The target was a carboxypeptidase regulatory-like domain-containing protein from Pirellulaceae.

Target sequence: MGTIFSRTAALAAVIGCLGLMGCQGEPTLPTEYVEGVVTLDGSPVEGASVTFVPVDMTTGISAVGTTDANGVYKLTATQGVDDKMPAPEAGAMPGDYVVTIRKVEAADYVSREEAEAQGIKPTEYAPGQEPKPKYIVPKKYLNPSSTDLKVTVKEGKNDIPFDLKSK

Starting nanobody, numbered sequentially along the chain: QVQLQESGGGLVQAGGSLRLSCAASGRIAEIDRMGWYRQAPGKERELVATITEDGTPDYADSVRGRFTIARDNAKNTVYLQMNSLNPEDTAVYYCNALILTYSNWGWYPYWGQGTQVTVSS

Backbone model:
């Protein structure tokens, strides 16, 4: 740290721009923080892809996130400013969105770790003969054209839960 | 890697017609809507037309009745038939698509590089 607070902060900010995202004085997207919990019939959904698709594509930017073990997603915008991608989990632009939530697994697939833990042999497939996907989240939520999930991202922190139904 | 490639732009006299094409290629799991936007010099990019996977079109008021959007899902290709062109239609035309990719299972917007349409009086 040079003159510790003034010079080192400036050098750290410059170094941050060269090696890291989000530097003072460089333009970034004015995203707002977005998080929420995804449940299906009351139970958290782990490993689902959440996409916020802007209603107005001319000015809007999509944002994506993946749910964790507690069903929590946090959004990252899909593009940035001047070819710089936004910081992870920096959120989404304010505006109106349709929302897709996707979790799909291969049917009848047992992972190597699960098989070893259970004392059974892993399932093997010829290349290109993998089983059909199993739709854990109902198909109506999977595509921008079919989903009925609509939200508005507001200035400030957004907590936007999705309480999905299997019917 | 996903790419959108436009073709069919060029110079045409007022009153004439052009047909634009845009093919999506790469590792594509699904394509939701496809569409065309345009940007004239000094102007913001604006919607021209979109079409959903089931073939439902939507048009900007300025082109309704003159332009027709169509899509071939087997070829991942969208078309824009432009009739009765006038000089105000002069712009770079961009293909757009919402595409689900295998890498992260999210819906991402993709844009082509654009094709110039010039309508002379």
């Amino acid at each position: 740290m040079g003159t510790i607070f003034s010079r080192t902060a400036a050098l750290a900010a410059v170094i941050g721009c060269l090696g890291l995202m989000g530097c003072q004085g460089e333009p970034t997207l004015p995203t707002e923080y977005v998080e929420g919990v995804v449940t299906l019939d009351g139970s958290p959904v782990e490993g689902a892809s959440v996409t916020f698709v802007p209603v107005d594509m001319t000015t809007g930017i999509s944002a994506v996130g993946t749910t964790d073990a507690n069903g929590v997603y946090k959004l990252t915008a899909t593009q940035g400013v001047d070819d710089k991608m936004p910081a992870p989990e920096a959120g989404a632009m304010p505006g109106d969105y349709v929302v897709t939530i996707r979790k799909v697994e291969a049917a009848d697939y047992v992972s190597r770790e699960e098989a070893e833990a259970q004392g059974i042999k892993p399932t093997e497939y010829a290349p290109g003969q993998e089983p059909k996907p199993k739709y854990i989240v109902p198909k109506k939520y999977l595509n921008p054209s079919s989903t009925d999930l609509k939200v508005t991202v507001k200035e400030g922190k957004n907590d936007i839960p999705f309480d999905l139904k299997s019917k | 890697q996903v790419q959108l490639q436009e073709s069919g732009g060029g110079l045409v006299q007022a009153g004439g017609s052009l047909r634009l094409s845009c093919a999506a290629s790469g590792r594509i799991a699904e394509i939701d809507r496809m569409g065309w936007y345009r940007q004239a010099p000094g102007k913001e990019r604006e919607l021209v037309a979109t079409i959903t996977e089931d073939g439902t079109p939507d048009y900007a008021d300025s082109v309704r009745g003159r332009f027709t959007i169509a899509r071939d899902n087997a070829k991942n290709t969208v078309y824009l038939q432009m009739n009765s062109l006038n000089p105000e239609d002069t712009a770079v035309y961009y293909c757009n698509a919402l595409i689900l990719t295998y890498s992260n299972w999210g819906w991402y917007p993709y844009w082509g590089q654009g094709t110039q349409v010039t309508v002379s009086s």

All structures and binding effects described here were computed, and would need experiments to confirm them.

The first variant, D32E/T52S/L100M, had lower predicted affinity than the starting nanobody, which remained the baseline. In CDR1, the longer glutamate kept a hydrogen bond to target S145 but lost the one D32 had made to that residue's backbone. S52 in CDR2 gave up a marginal contact with the same serine, while M100 in CDR3 still lay against target R102. The lost bond may have mattered, but no substitution was tested alone.

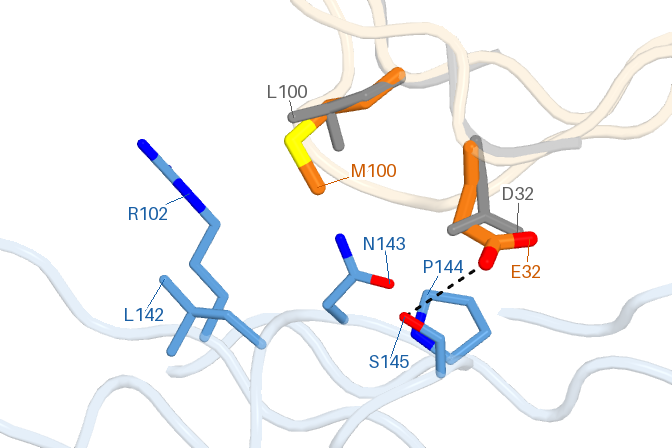
D32E and L100M near target R102, P144 and S145, with old side chains in gray, new ones in orange and target residues in blue. Only one of the repeated predictions is pictured each time, with dashes for its possible hydrogen bonds; the description keeps to bonds found in a majority of the models.

W107F, in CDR3, was predicted to be very harmful. The tryptophan had rested against target T51, T100, N143 and P144 and hydrogen-bonded to the backbone of target L142. Phenylalanine is smaller and lacks the ring NH, which may explain why the variant could not be placed reliably on the target.

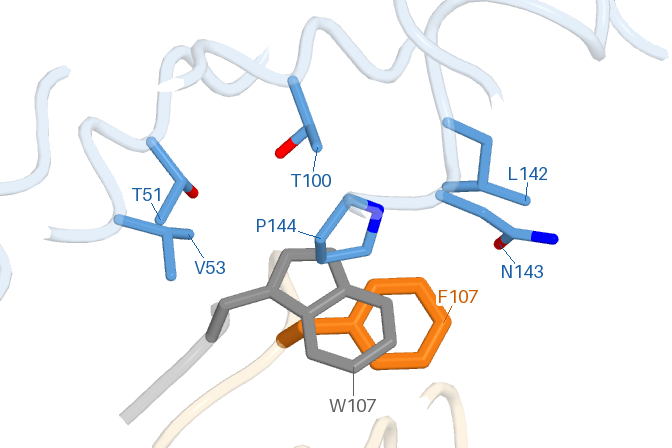
W107F among target T51, T100, L142, N143 and P144.

Predicted affinity was also much lower for T52S/N96W/Y108F. In CDR3, Y108 had lain against target V64 and T78, whereas binder T52 and N96 had only grazed target S145 and M57, respectively. No dependable complex emerged, so the added bulk at 96 could not be separated from the other changes.

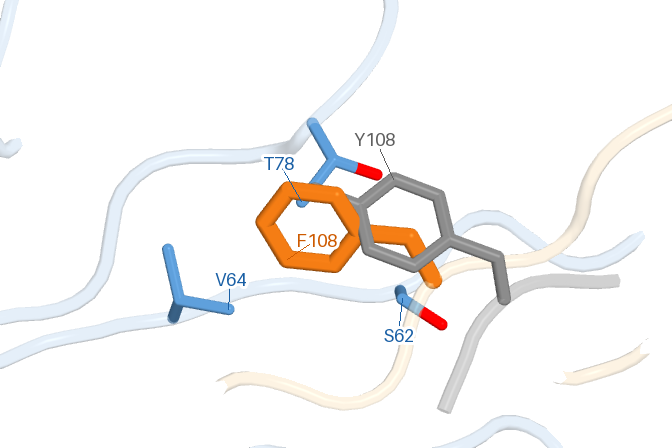
Y108F beside target S62, V64 and T78.

The CDR3 substitution L98F was predicted to be strongly harmful. Leucine had contacted target V53 on a strand and P144 on a loop. The variant had no convincing binding mode, perhaps because a rigid aromatic ring did not fit between them.

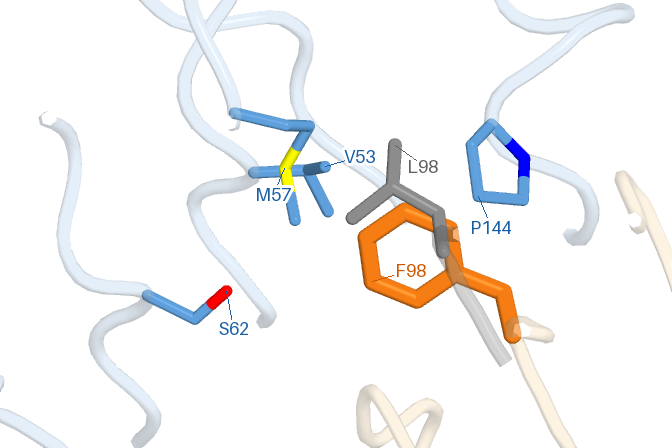
L98F with target V53, M57, S62 and P144.

With Y108R, predicted affinity was higher, and this variant became the baseline. Arginine kept the contact with target T78 and traded target V64 for Q79, a polar loop residue that may have suited its long, polar side chain. Elsewhere, the backbone of binder W107 gained a hydrogen bond to target S62, although binder P109 lost contact with that serine and binder E30 lost its bond to target N143.

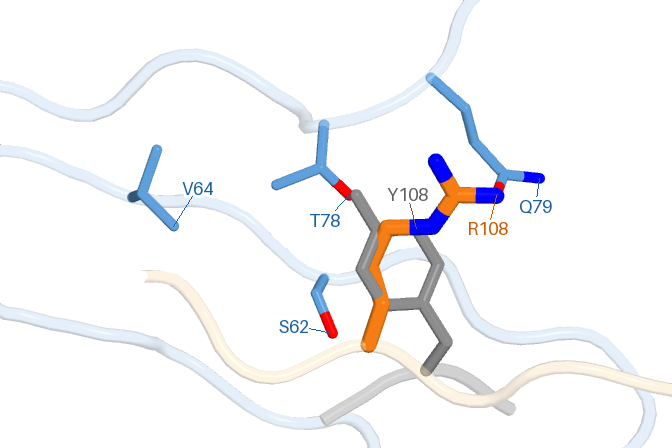
Y108R near target V64, T78 and Q79.

On this baseline, W107I gave much lower predicted affinity. The indole had spanned target T51, V53, T100, N143 and P144, and without it no reliable complex was obtained. A short, branched side chain probably could not cover that surface, and it offered no donor for the backbone of target L142.

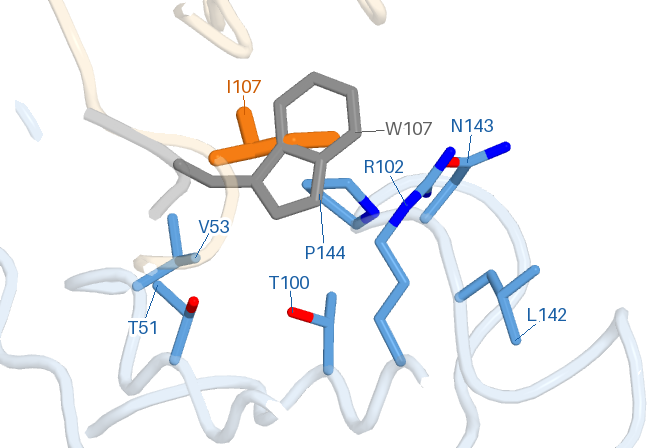
W107I overlaid on the earlier pose, among target T51, V53, T100, L142 and P144.

L100W was predicted to do considerable harm. Leucine had sat against target R102, on a strand. Although tryptophan can stack on arginine, the variant's position was uncertain, suggesting that the larger ring was poorly accommodated.

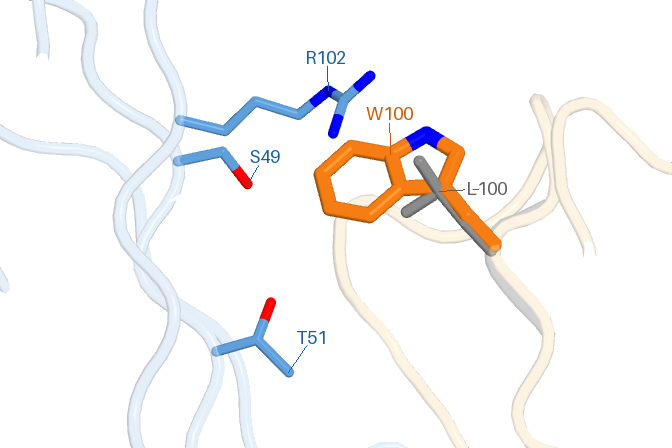
L100W overlaid on the earlier pose, near target S49, T51 and R102.

The combination E53S/Y102R/R108Y lowered predicted affinity sharply. Binder E53, in CDR2, had made no lasting contact, while Y102 in CDR3 had met target Q118 and binder R108 had met target T78 and Q79. Undoing Y108R may have contributed, but without a trustworthy structure the contacts did not explain so large a loss.

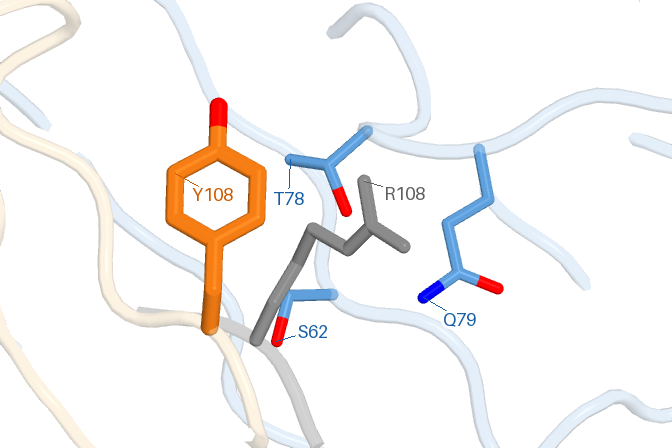
R108Y beside target S62, T78 and Q79.

Y102F was predicted to be harmless but brought no clear gain, so the baseline kept tyrosine. The ring's contact moved along a target helix from Q118 to E114, suggesting that the hydroxyl was dispensable in this setting.

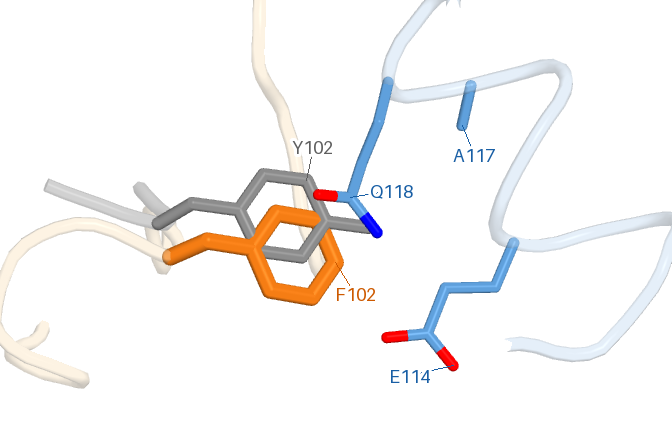
Y102F alongside target E114, A117 and Q118.

For D32S/Y102K/P109L, predicted affinity was lower. Binder K102 formed a salt bridge with target E114, and L109 in CDR3 kept proline's contact with target M57, but S32 lost the hydrogen bonds to target S145. The nanobody also shifted, regaining its E30 bond to target N143 while losing contacts from L98, W107 and R108 to target M57, S62 and Q79, respectively. The new salt bridge apparently did not offset these losses.

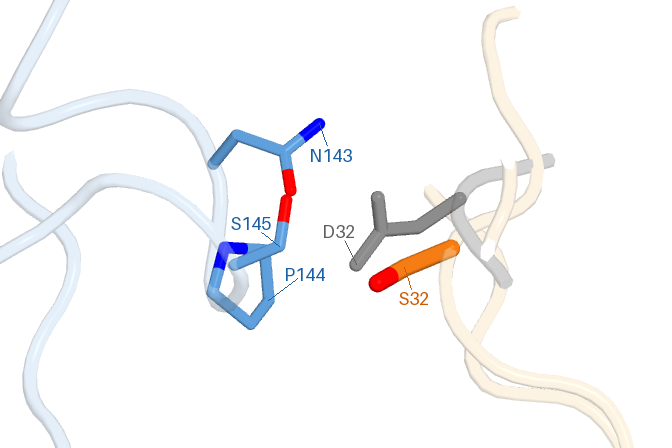
D32S next to target N143, P144 and S145.

D32L/R108Y/P109I was predicted to be helpful and became the baseline, restoring the original tyrosine at 108. Binder L32 lay against target P144 and S145 without aspartate's hydrogen bonds, Y108 returned to target V64 and T78, and I109 reached target P54 as well as M57. Binder E30 and N104 regained bonds to target N143 and S49, respectively, while L100 loosened from target R102. Added nonpolar contact plausibly outweighed the lost bonds, though no single substitution could be credited.

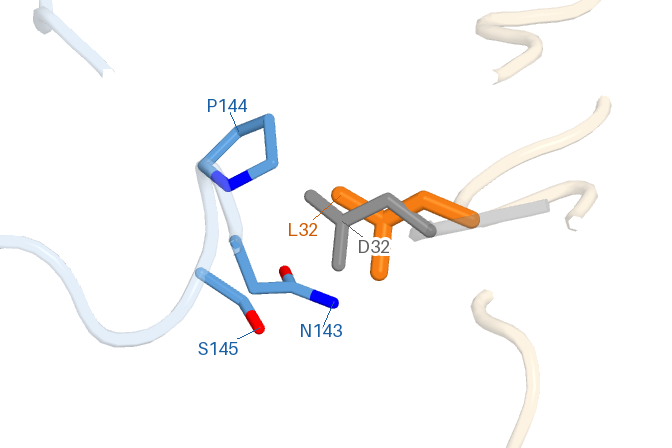
D32L next to target N143, P144 and S145.

Against the new baseline, I28H/N96S/I109M had far lower predicted affinity. The backbone of I28, in CDR1, had bonded to target Q118, N96 had brushed target M57, and I109 had covered target P54 and M57. The variant could not be positioned with confidence, leaving the cause unresolved.

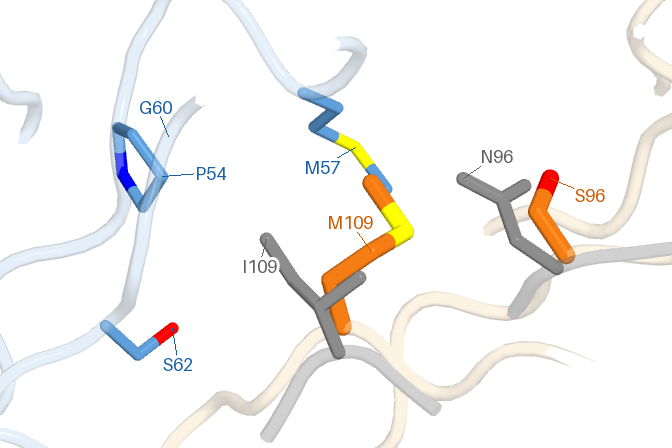
I109M and N96S overlaid on the earlier pose, near target P54, M57, G60 and S62.

W107Y was predicted to be severely harmful, and it yielded no credible complex. Tyrosine is aromatic and can donate a hydrogen bond, but its geometry probably could not reproduce the indole's broad fit against target T51, V53, T100, N143 and P144 together with the bond to target L142.

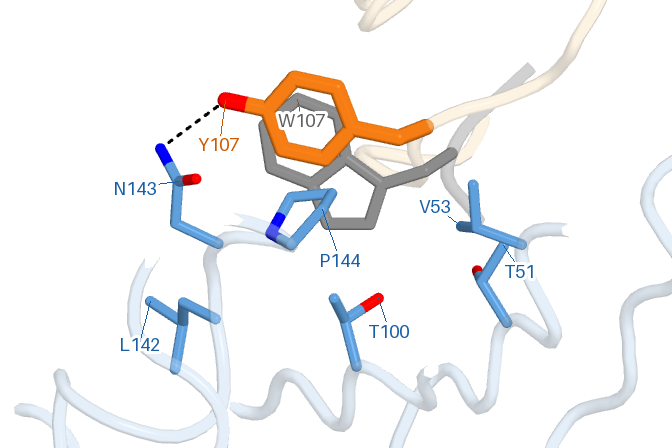
W107Y among target T51, V53, T100, L142 and P144.

Predicted affinity fell steeply with L32D/R33I/Y102N. In CDR1, L32 had contacted target P144 and S145, and R33 had contacted target M57. Binder Y102 had leaned on target V110 and E114, hydrogen-bonding to the latter. Losing the leucine and the aromatic ring may have been costly, but no reliable structure showed which change mattered.

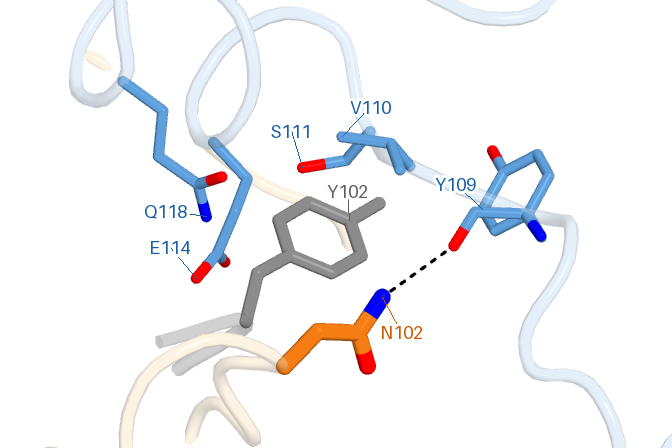
Y102N near target V110, E114 and Q118.

R33T alone raised predicted affinity and was carried into the baseline. Arginine had touched target M57, whereas threonine made no persistent contact. The contacts therefore did not explain the gain, although removing a bulky charge from beside a methionine may have helped.

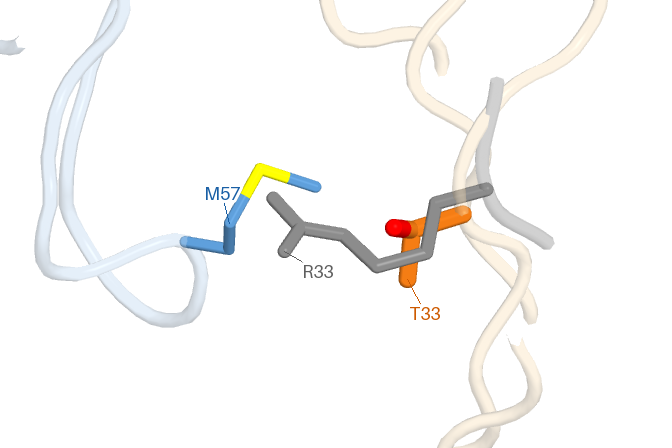
R33T with target M57.

R27N, in CDR1, left predicted affinity essentially unchanged and was not retained. Arginine had only skimmed target Q118 and asparagine had no stable partner, as might be expected at the rim of an interface.

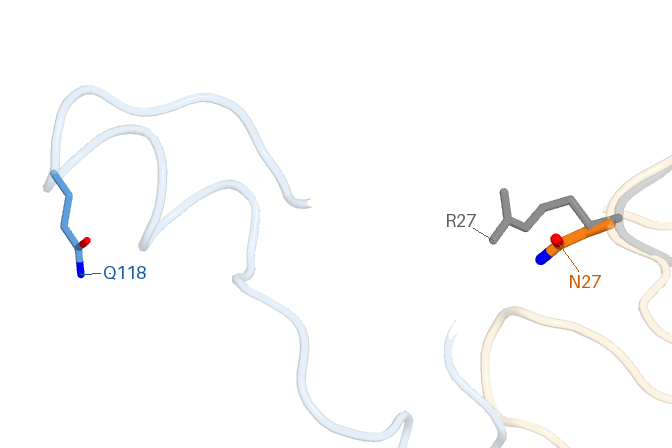
R27N with target Q118.

L100K was predicted to be highly harmful. Leucine had made only slight contact with target R102, and lysine held none. The backbone bonds from binder W105 and W107 to target S49 and T51 disappeared, as did the W107 contact with target N143, although binder T33 and N96 gained contacts with target M57. A positive charge near the target arginine may have unsettled the neighboring stretch of CDR3.

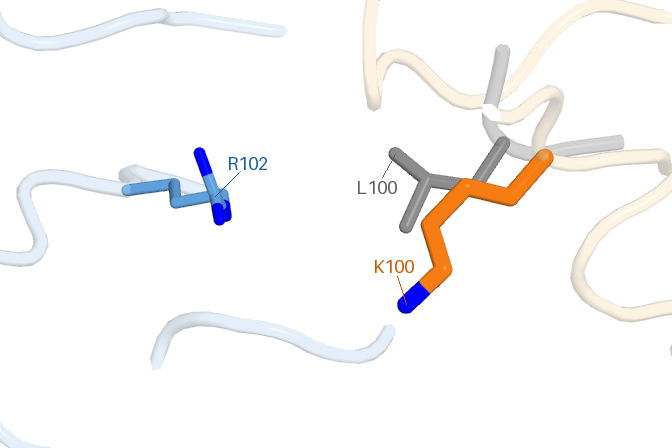
L100K with target R102.

W107F, repeated on the current baseline, again gave much lower predicted affinity. This time the complex could be modelled: phenylalanine kept the backbone bonds to target T51 and S62 and still met target T51, V53, T100 and P144. It lost the bond to target L142 and the contact with target N143, which also lost its bond from binder E30. This suggested that both the indole's NH and its size mattered.

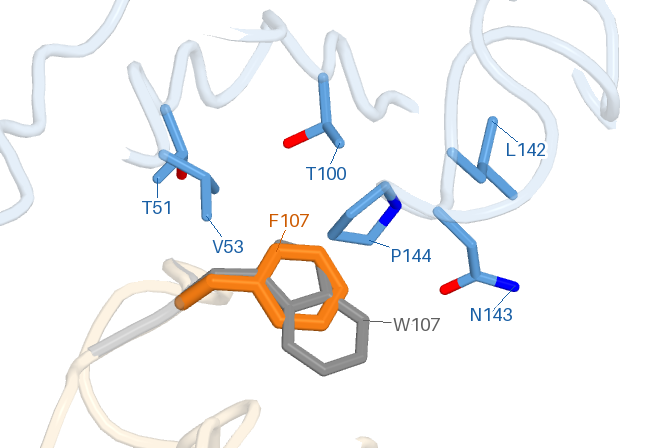
W107F among target T51, V53, T100, L142, N143 and P144.

The best design overall was D32L/R33T/P109I, with a confidently modelled interface and much higher predicted affinity than the starting nanobody.

Final sequence: QVQLQESGGGLVQAGGSLRLSCAASGRIAEILTMGWYRQAPGKERELVATITEDGTPDYADSVRGRFTIARDNAKNTVYLQMNSLNPEDTAVYYCNALILTYSNWGWYIYWGQGTQVTVSS

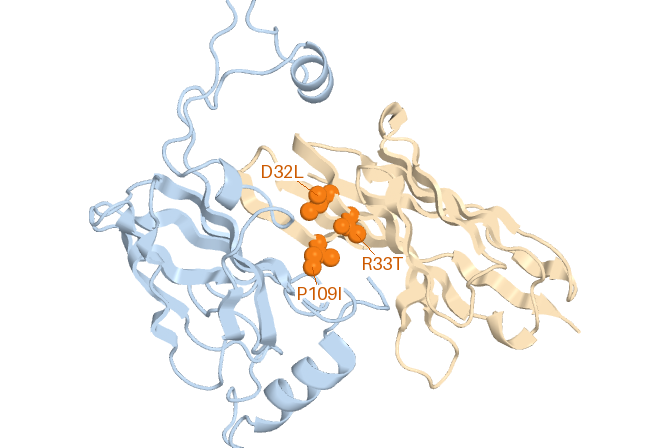
The whole final complex, with the target pale blue, the binder pale orange and the side chains of D32L/R33T/P109I as orange spheres.

For this target, the predictions favored an interface built around binder W107, whose indole lay across the target's T51, V53, T100, N143 and P144 and bonded to its L142 backbone. Around it, they favored medium-sized aliphatic side chains on the binder: L98 at target V53 and P144, L100 near target R102, and L32 and I109, introduced together, at target P144 and P54, respectively. Threonine was preferred to arginine at binder position 33, position 102 accepted tyrosine or phenylalanine, and position 108 accommodated tyrosine or arginine, depending on its neighbors. Untested contacts completed the interface, including binder E30 with target N143, N104 and W105 with target S49, and framework Y37, R45 and W111 with target T58. The predictions argued against replacing binder W107, even with another aromatic residue, against bulky rings at 98 or 100, and against a positive charge at 100, next to target R102.